The nanobody studied here covers a surface built from two neighboring helices and the loops beside them, where alanine, leucine and phenylalanine side chains make greasy patches among many arginines. The target is a ribosome-associated protein of the HPF/RaiA family from a betaproteobacterium, and the sequence shown may be only one domain of it. Both the structures and the effects on binding described below are computed estimates, and no experiment has yet tested them.

Target sequence: MQILFKSRHPDAALMREAVERRVRFALRRLKALVPRADVQLADVNGPRGGLDKRCQIELRTDGAGSVVVSSAAKDWRTALDEALARAARHVLRTMRRATPARRPRRNPPALEA

Starting nanobody, the first incumbent: EVQLQASGGGLVQPGGSLRLSCAASGITDDIGYMSWYRQAPGKQREVVATIYAGIPLYYQDSVEGRFTISRDMAKNTVYLQMNSLKPEDTAVYFCNAETYDGDGVEYWGQGTQVTVSS

A model of the two together, with the target as the first chain:
Amino acid sequence: MQILFKSRHPDAALMREAVERRVRFALRRLKALVPRADVQLADVNGPRGGLDKRCQIELRTDGAGSVVVSSAAKDWRTALDEALARAARHVLRTMRRATPARRPRRNPPALEA
Amino acid sequence: EVQLQASGGGLVQPGGSLRLSCAASGITDDIGYMSWYRQAPGKQREVVATIYAGIPLYYQDSVEGRFTISRDMAKNTVYLQMNSLKPEDTAVYFCNAETYDGDGVEYWGQGTQVTVSS
Repeated sequence: MQILFKSRHPDAALMREAVERRVRFALRRLKALVPRADVQLADVNGPRGGLDKRCQIELRTDGAGSVVVSSAAKDWRTALDEALARAARHVLRTMRRATPARRPRRNPPALEA
Repeated sequence: EVQLQASGGGLVQPGGSLRLSCAASGITDDIGYMSWYRQAPGKQREVVATIYAGIPLYYQDSVEGRFTISRDMAKNTVYLQMNSLKPEDTAVYFCNAETYDGDGVEYWGQGTQVTVSS
């Protein structure tokens, strides 16, 4: 899985490894379906003038095109996790619709433990 | 380290409802995935539903539309609302959590029995 991380945050270099590790963890059950993830983090103004973090994720798939989602939260960890979860759900829903009611060949759902 | 305590099982008639709860304690902000599994007599343990960051990701086909997984992030508790229960849903239900620390170390709760019978 290829991960591209973009951020204009002053600490971007310090965040890169932590962000990439978290992306690999959250998407590890989908890695056969998602060869590339593009992640952007930015600061945004929150309600009542507070700063929130915004995360945008684009997941590129081999057969279902791209999924783009965005989430905002008080911290980058929460924003990233919510965006990852929404993106993963969209990928899983797309795969299930495209292959209705049949046994997975050799690529079962990545969320099985 | 995470500890999981599952509860809410019981005996119910077909068509009835139950709500399972799984309370997480310990270092709960390190939890990524939470799941419900079930194991019926003579069968392998199987995943029923999975949630990540408060967003449901997966339901087994046989329960989709009848079961709902949810998580209360403030209480660190995951739920499984089970509606329209069928005899085929009879099993021991287990909750599971995966943490970011240790690259996806899994923790299991003790099972809670669900029995659907006339």

Numbering simply runs along each chain, so it does not follow an antibody scheme. In the starting model, the binder's Tyr33, Tyr52, Ile55, Leu57 and Tyr100 supply most of the side-chain packing, while its Asp61, Glu64 and Glu98 pair with target arginines.

The first mutant changes Tyr52 to Asn, in the second binding loop (CDR2). Tyr52 lies against the target's Phe25, Ala26, Asp81 and Ala85, and it hydrogen-bonds to Asp81. By the model, the mutant is far less likely to bind, and the incumbent stays. The prediction no longer settles on a reliable placement, so there are no new contacts to read. Asn is polar but small and has no aromatic ring, which probably leaves the greasy part of this site poorly filled.

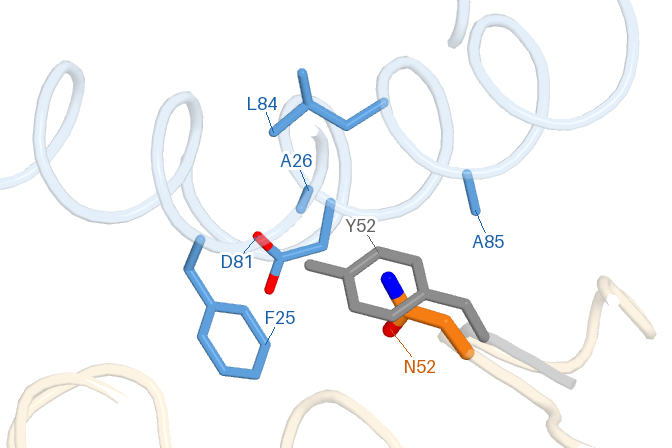
Close-up of Tyr52 to Asn, with the old side chain in gray, the new one in orange and target residues including Phe25, Asp81 and Ala85 in blue. Each close-up shows one of several predicted models, with close polar atoms joined by dashes; the description keeps to bonds found in a majority of the models.

Next, Tyr100 in the third loop (CDR3) becomes Leu. The tyrosine hydrogen-bonds to the target's Arg22 and Asp81 and rests against Arg22 and Phe25. The mutation is predicted to be harmless but brings no gain, so the incumbent is kept. Leu100 still covers Phe25, and the binder's Glu98 now leans on Phe25 too. Retained greasy contact may offset the lost hydrogen bonds.

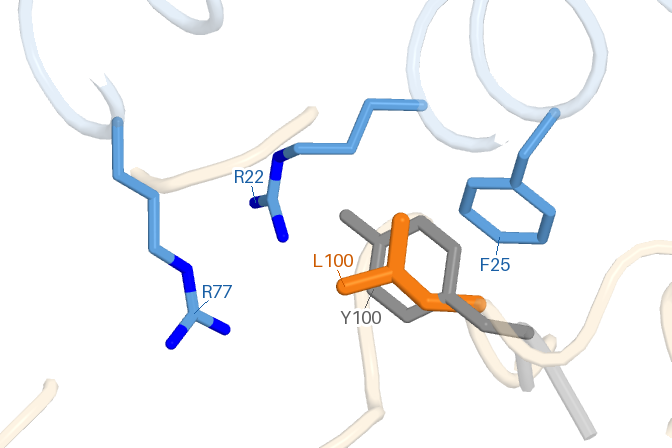
Close-up of Tyr100 to Leu near the target's Arg22, Phe25 and Arg77, with the old binder laid onto the new pose.

The third mutant carries Tyr33 to Trp, in the first loop (CDR1). Tyr33 sits on the target's Phe25 and Ala26, and its side chain hydrogen-bonds to the backbone of Ala26. Predicted binding is essentially unchanged, and the incumbent stands. The pose shifts a little; Trp33 keeps the contact with Phe25 and Ala26 and adds Arg29, but the hydrogen bond is gone. One large aromatic ring seems able to stand in for another here.

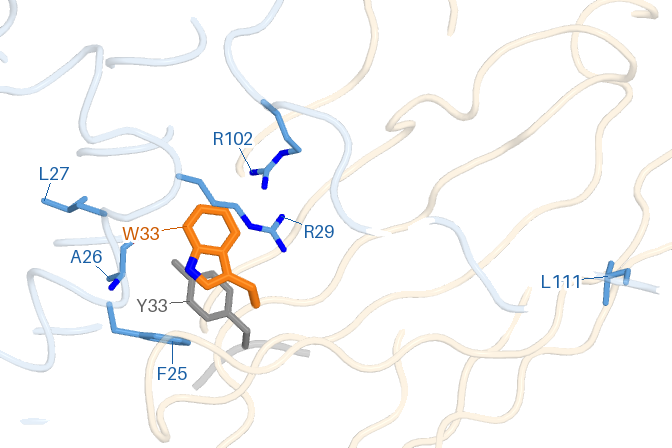
Close-up of Tyr33 to Trp beside the target's Phe25, Ala26 and Arg29.

Now Gly104 in CDR3, which only grazes the target's Phe25 and Arg28, is replaced by Lys. The model sees no real difference, and the incumbent remains. Lys104 finds no lasting contact with the target, although the pose moves. A positive charge has little to gain beside so many arginines, and a side chain that points at nothing would be expected to matter little.

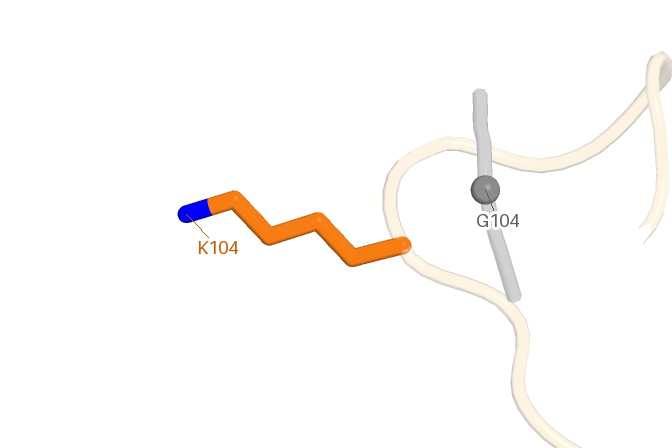
Close-up of Gly104 to Lys, with the old binder laid onto the new pose and no target residue near enough to be drawn.

One step from Tyr100, Thr99 is changed to Pro. Thr99 has only a glancing contact with the target's Phe25. This mutant is more likely to bind, by the model, and it becomes the new incumbent. Pro99 touches Phe25 as lightly as Thr99 did, while the neighboring Glu98 now rests on that ring. The same Glu98 contact appears in the Leu100 mutant without a gain, so it is not a sufficient explanation. Proline restricts the backbone, and a stiffer loop is a possible reason.

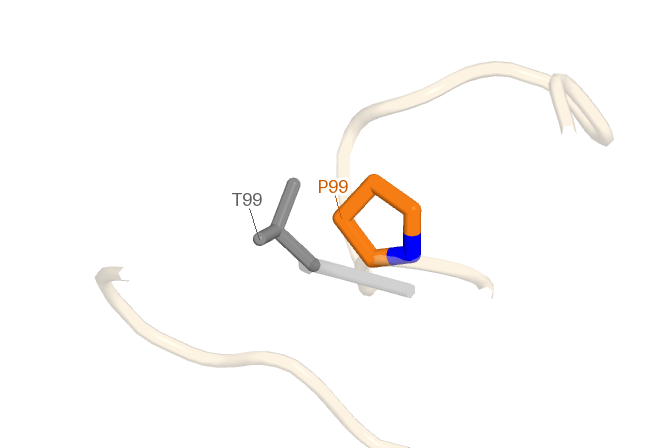
Close-up of Thr99 to Pro in CDR3, with no target residue near enough to be drawn.

Two mutations come together in the next mutant: Tyr33 to Phe and Asp101 to Gly. Tyr33 still covers the target's Phe25 and Ala26 and bonds to the Ala26 backbone; Asp101 has no steady contact. The pair brings a predicted gain, and both mutations are carried forward. Phe33 keeps its place on Phe25 and Ala26 and reaches Arg102, while the binder's Tyr100 loses its hydrogen bonds to Arg22 and Asp81 as the pose shifts. The contacts do not say which mutation helps, or why; they suggest only that the ring at 33 can do without its hydroxyl.

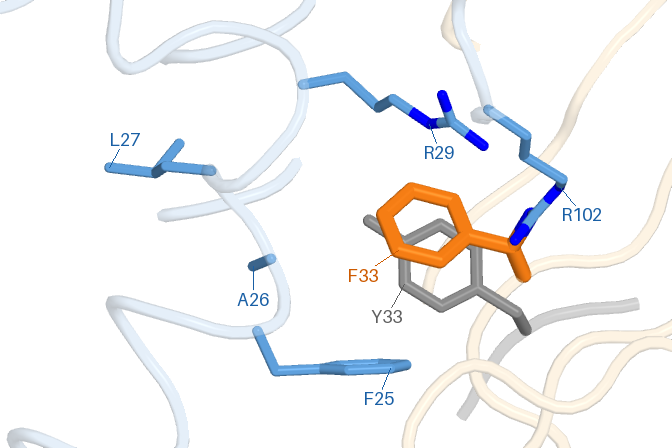
Close-up of Tyr33 to Phe beside the target's Phe25, Ala26 and Arg102.

Attention moves to CDR2, where Leu57 becomes Lys and Tyr58 becomes His. Leu57 lies on the target's Ala85 and Arg89, and Tyr58 on its Leu111. Predicted binding is much weaker, and the incumbent is retained. No dependable pose survives. A likely contributor is the lysine, whose positive charge would sit close to Arg89, but the two mutations cannot be separated.

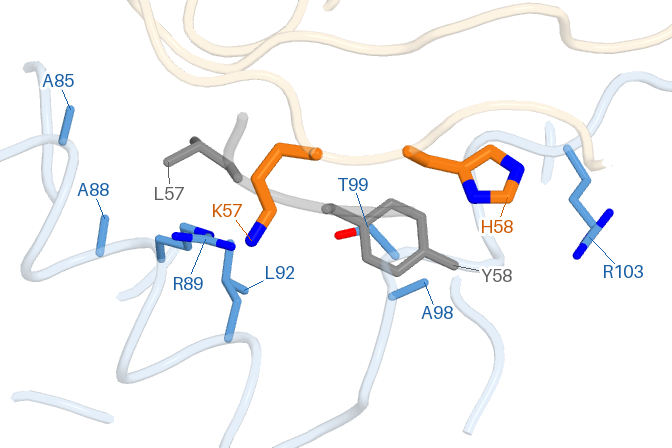
Close-up of Leu57 to Lys and Tyr58 to His near the target's Ala85, Arg89 and Leu92.

Tyr52 to Asn is then tried again, this time in the improved background. Tyr52 has the same partners as before: the target's Phe25, Ala26, Asp81 and Ala85, with the hydrogen bond to Asp81. Again the mutation is predicted to be very harmful, and the incumbent does not change. The placement is lost once more. The gains made elsewhere evidently do not compensate for losing this ring.

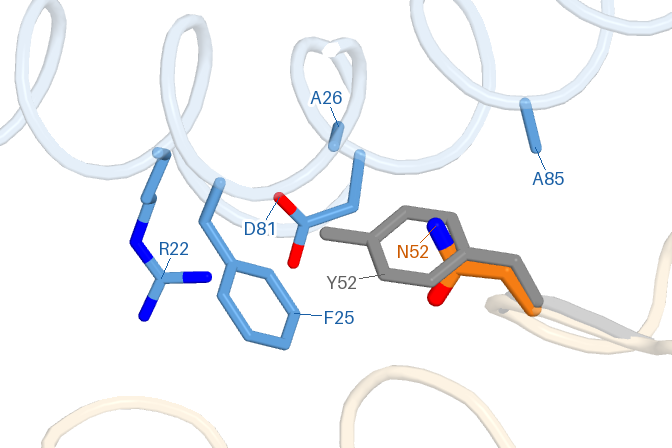
Close-up of Tyr52 to Asn in the later background, with the target's Phe25, Ala26, Asp81 and Ala85.

Leu57 returns, now mutated to Tyr on its own. The leucine touches the target's Ala85 and Arg89. By the model the mutant is more likely to bind, and it takes over as the incumbent. Tyr57 lies along Ala85, Ala88 and Leu92, and its side chain hydrogen-bonds to the backbone of Ala26. The pose shifts, bringing the binder's Tyr58 onto Leu92, its Tyr59 onto Arg89 and its Glu64 into a salt bridge with Arg89. Tyrosine probably suits this spot because it offers both a broad greasy face and a polar group.

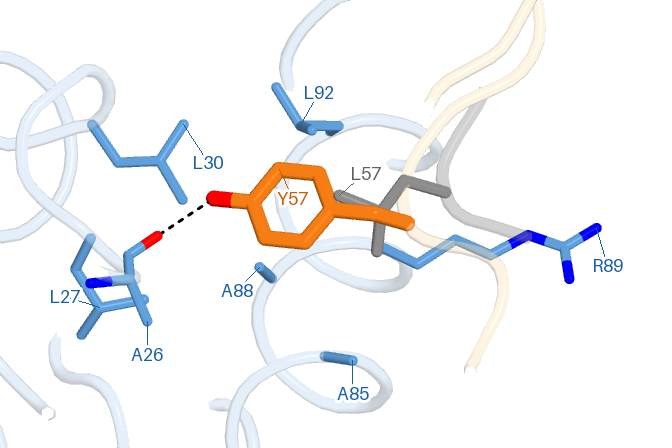
Close-up of Leu57 to Tyr near the target's Ala26, Ala85, Ala88 and Leu92.

The following mutant joins Gly32 to Asn with Tyr52 to Asp. Gly32 merely brushes the target's Phe25, whereas Tyr52 keeps its full set of contacts with Phe25, Ala26, Asp81 and Ala85. The result is a large predicted loss, so the incumbent holds. The model finds no trustworthy pose. Asp52 would bring a negative charge toward the target's own Asp81 and remove the ring, a plausible cause, though Asn32 may contribute.

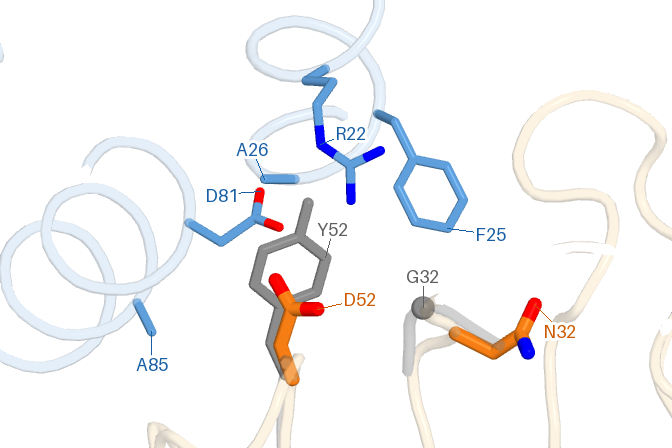
Close-up of Gly32 to Asn and Tyr52 to Asp, laid onto the earlier design's pose, with the target's Phe25, Asp81 and Ala85.

In CDR1, Asp30 is lengthened to Glu. Asp30 forms a salt bridge with the target's Arg22. The change is predicted to be neutral, and the incumbent stays in place. Glu30 keeps the salt bridge but also comes near Asp81, a like charge, as the pose shifts. The preserved pairing with Arg22 may be what keeps the longer acid acceptable.

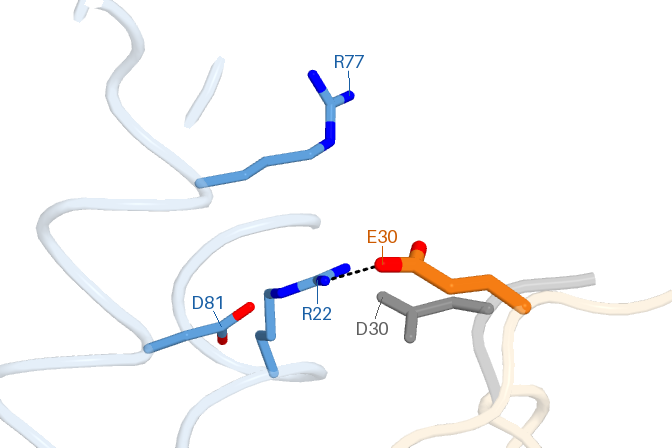
Close-up of Asp30 to Glu near the target's Arg22, Arg77 and Asp81.

Ser35 to Val and Tyr59 to Glu arrive together. Ser35 has no steady contact with the target; Tyr59 lies on Arg89. Predicted binding is weaker, and neither mutation is kept. Glu59 only skims Leu92 and Arg96, Tyr57 loses its hydrogen bond to the Ala26 backbone, and Tyr58 leaves Leu92, although Tyr58 gains a backbone hydrogen bond to Arg96. An acid near arginines might be expected to help, so the charge does not explain this loss, and the pair leaves its source unresolved.

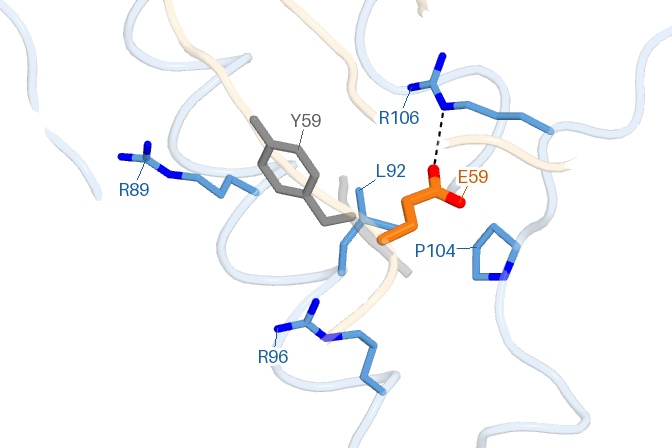
Close-up of Tyr59 to Glu near the target's Arg89, Leu92 and Arg96.

Tyr57 is now enlarged to Trp. The incumbent's tyrosine rests on the target's Ala85, Ala88 and Leu92 and bonds to the backbone of Ala26. This mutant is far less likely to bind, by the model, and is set aside. Trp57 touches Ala26, Leu84, Ala85 and Ala88, but it loses Leu92 and the hydrogen bond, and the binder's Tyr52 comes away from Ala85. The bulkier side chain probably fits this spot less well.

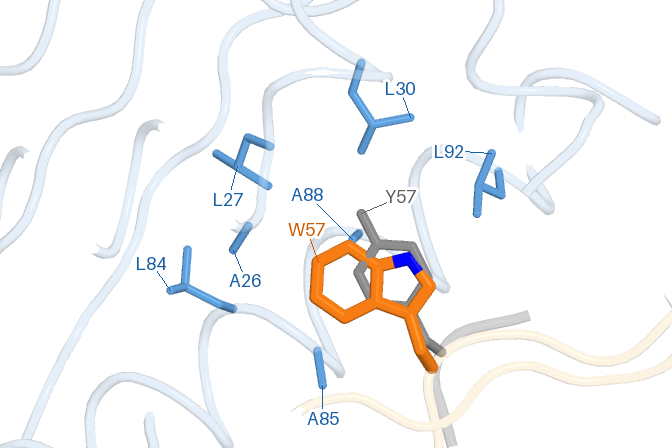
Close-up of Tyr57 to Trp near the target's Ala26, Leu84, Ala85 and Ala88.

Back in CDR3, Tyr100 is changed to Lys. In the current pose Tyr100 hydrogen-bonds to the target's Arg21 and lies against Arg21, Arg22 and Phe25. The mutation is predicted to be severely harmful, and the incumbent survives. No reliable placement remains. Putting a positive charge beside two arginines invites repulsion, a problem that the uncharged Leu100 did not pose.

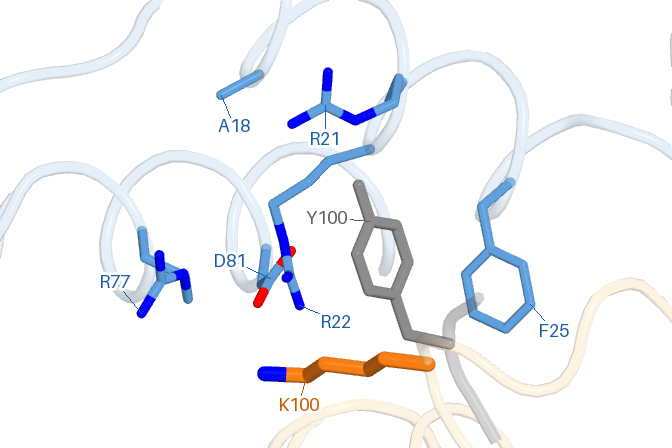
Close-up of Tyr100 to Lys, laid onto the earlier design's pose, with the target's Arg21, Arg22 and Phe25.

Tyr52 to Phe removes just the hydroxyl from the residue that spans the target's Phe25, Ala26, Asp81 and Ala85 and hydrogen-bonds to Asp81. The model rates the mutant level with the incumbent, which therefore stays. Phe52 keeps all four neighbors and adds Arg22, losing only the hydrogen bond. The aromatic ring thus appears to matter more here than the polar group.

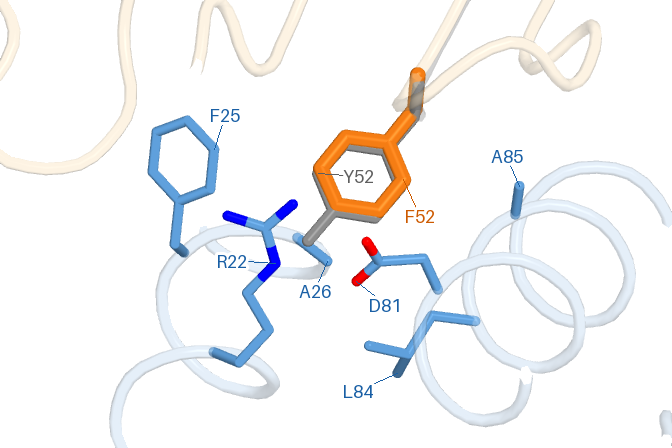
Close-up of Tyr52 to Phe beside the target's Arg22, Phe25, Asp81 and Ala85.

At the other extreme, Tyr57 to Gly strips away the whole side chain that covers Ala85, Ala88 and Leu92 and bonds to the Ala26 backbone. A large predicted loss follows, and the incumbent is untouched. Gly57 just grazes Leu92, and the pose shift also costs Tyr58 its contact with Leu92, Tyr59 its contact with Arg89, and Glu64 its salt bridge with Arg89. With no side chain, glycine cannot fill the greasy surface.

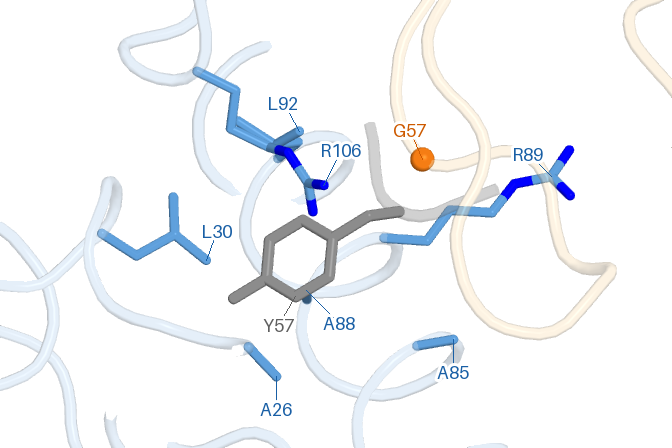
Close-up of Tyr57 to Gly near the target's Ala85, Ala88 and Leu92.

The next mutant restores Phe33 to Tyr and changes Tyr57 to Asn. Phe33 sits on the target's Phe25, Ala26 and Arg28; Tyr57 has the contacts just described. Predicted binding is much weaker, and both mutations are dropped. Tyr33 recovers its hydrogen bond to the Ala26 backbone, yet Asn57 makes only slight contact with Ala85, Ala88, Arg89 and Leu92, and the neighboring Tyr58, Tyr59 and Glu64 contacts disappear again. The small, polar Asn57 is the likelier culprit, though the pair does not prove it.

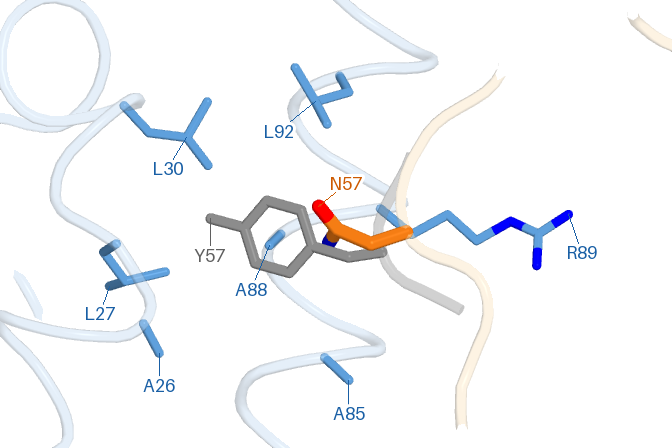
Close-up of Tyr57 to Asn near the target's Ala85, Ala88, Arg89 and Leu92.

Finally, Tyr59, which lies on the target's Arg89, becomes Ser. The mutant is as likely to bind as the incumbent, by the model, so nothing is carried forward. Ser59 scarcely meets Arg96, and Tyr57 loses its hydrogen bond and its contacts with Ala85 and Ala88. In partial exchange, Ile55 moves onto Arg86 and Arg89, and the backbone of Pro56 hydrogen-bonds to Arg89. These new contacts may offset the losses.

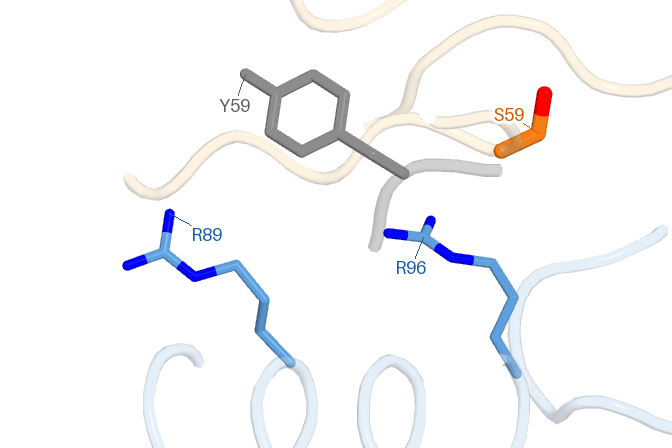
Close-up of Tyr59 to Ser near the target's Arg89 and Arg96.

The overall best is therefore the incumbent created by Leu57 to Tyr, which also carries Thr99 to Pro, Tyr33 to Phe and Asp101 to Gly. Its predicted binding is far stronger than that of the starting nanobody.

Final nanobody: EVQLQASGGGLVQPGGSLRLSCAASGITDDIGFMSWYRQAPGKQREVVATIYAGIPYYYQDSVEGRFTISRDMAKNTVYLQMNSLKPEDTAVYFCNAEPYGGDGVEYWGQGTQVTVSS

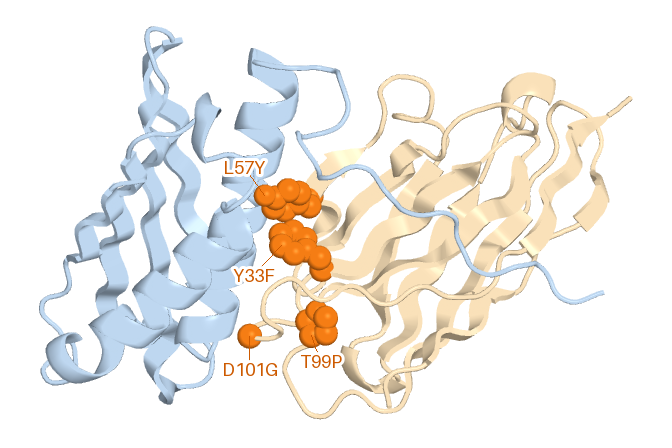
The whole final complex, with the target in pale blue, the binder in pale orange and the side chains that differ from the start as orange spheres.

What the predictions favor, then, is a binder that lays aromatic rings on the greasy strips between the target's arginines. Position 52 wants Tyr or Phe over Phe25, Ala26 and Ala85; Asn fails there twice, and Asp fails alongside another mutation. Position 57 is the most exacting: Tyr is preferred to Leu, while Trp and Gly are each predicted to be very harmful, as are Lys and Asn in paired mutants. Position 33 accepts Tyr, Trp or Phe, though the gain seen with Phe is shared with Gly101. Position 100 should cover Phe25 without a positive charge: Leu matches Tyr in the starting background, and Lys fails in the later one.

Around these rings, acids suit the arginines. Asp or Glu at 30 can pair with Arg22, and Glu64 and Glu98 form salt bridges in the final model, although neither was mutated. An acid is not welcome everywhere, however: Glu59 came with a loss, shared with Val35, while Ser59 is tolerated. Pro99 is favored, for reasons the contacts leave open. Above all, the predictions advise against small polar side chains at 52 and 57, and against lysine where arginines already crowd the surface.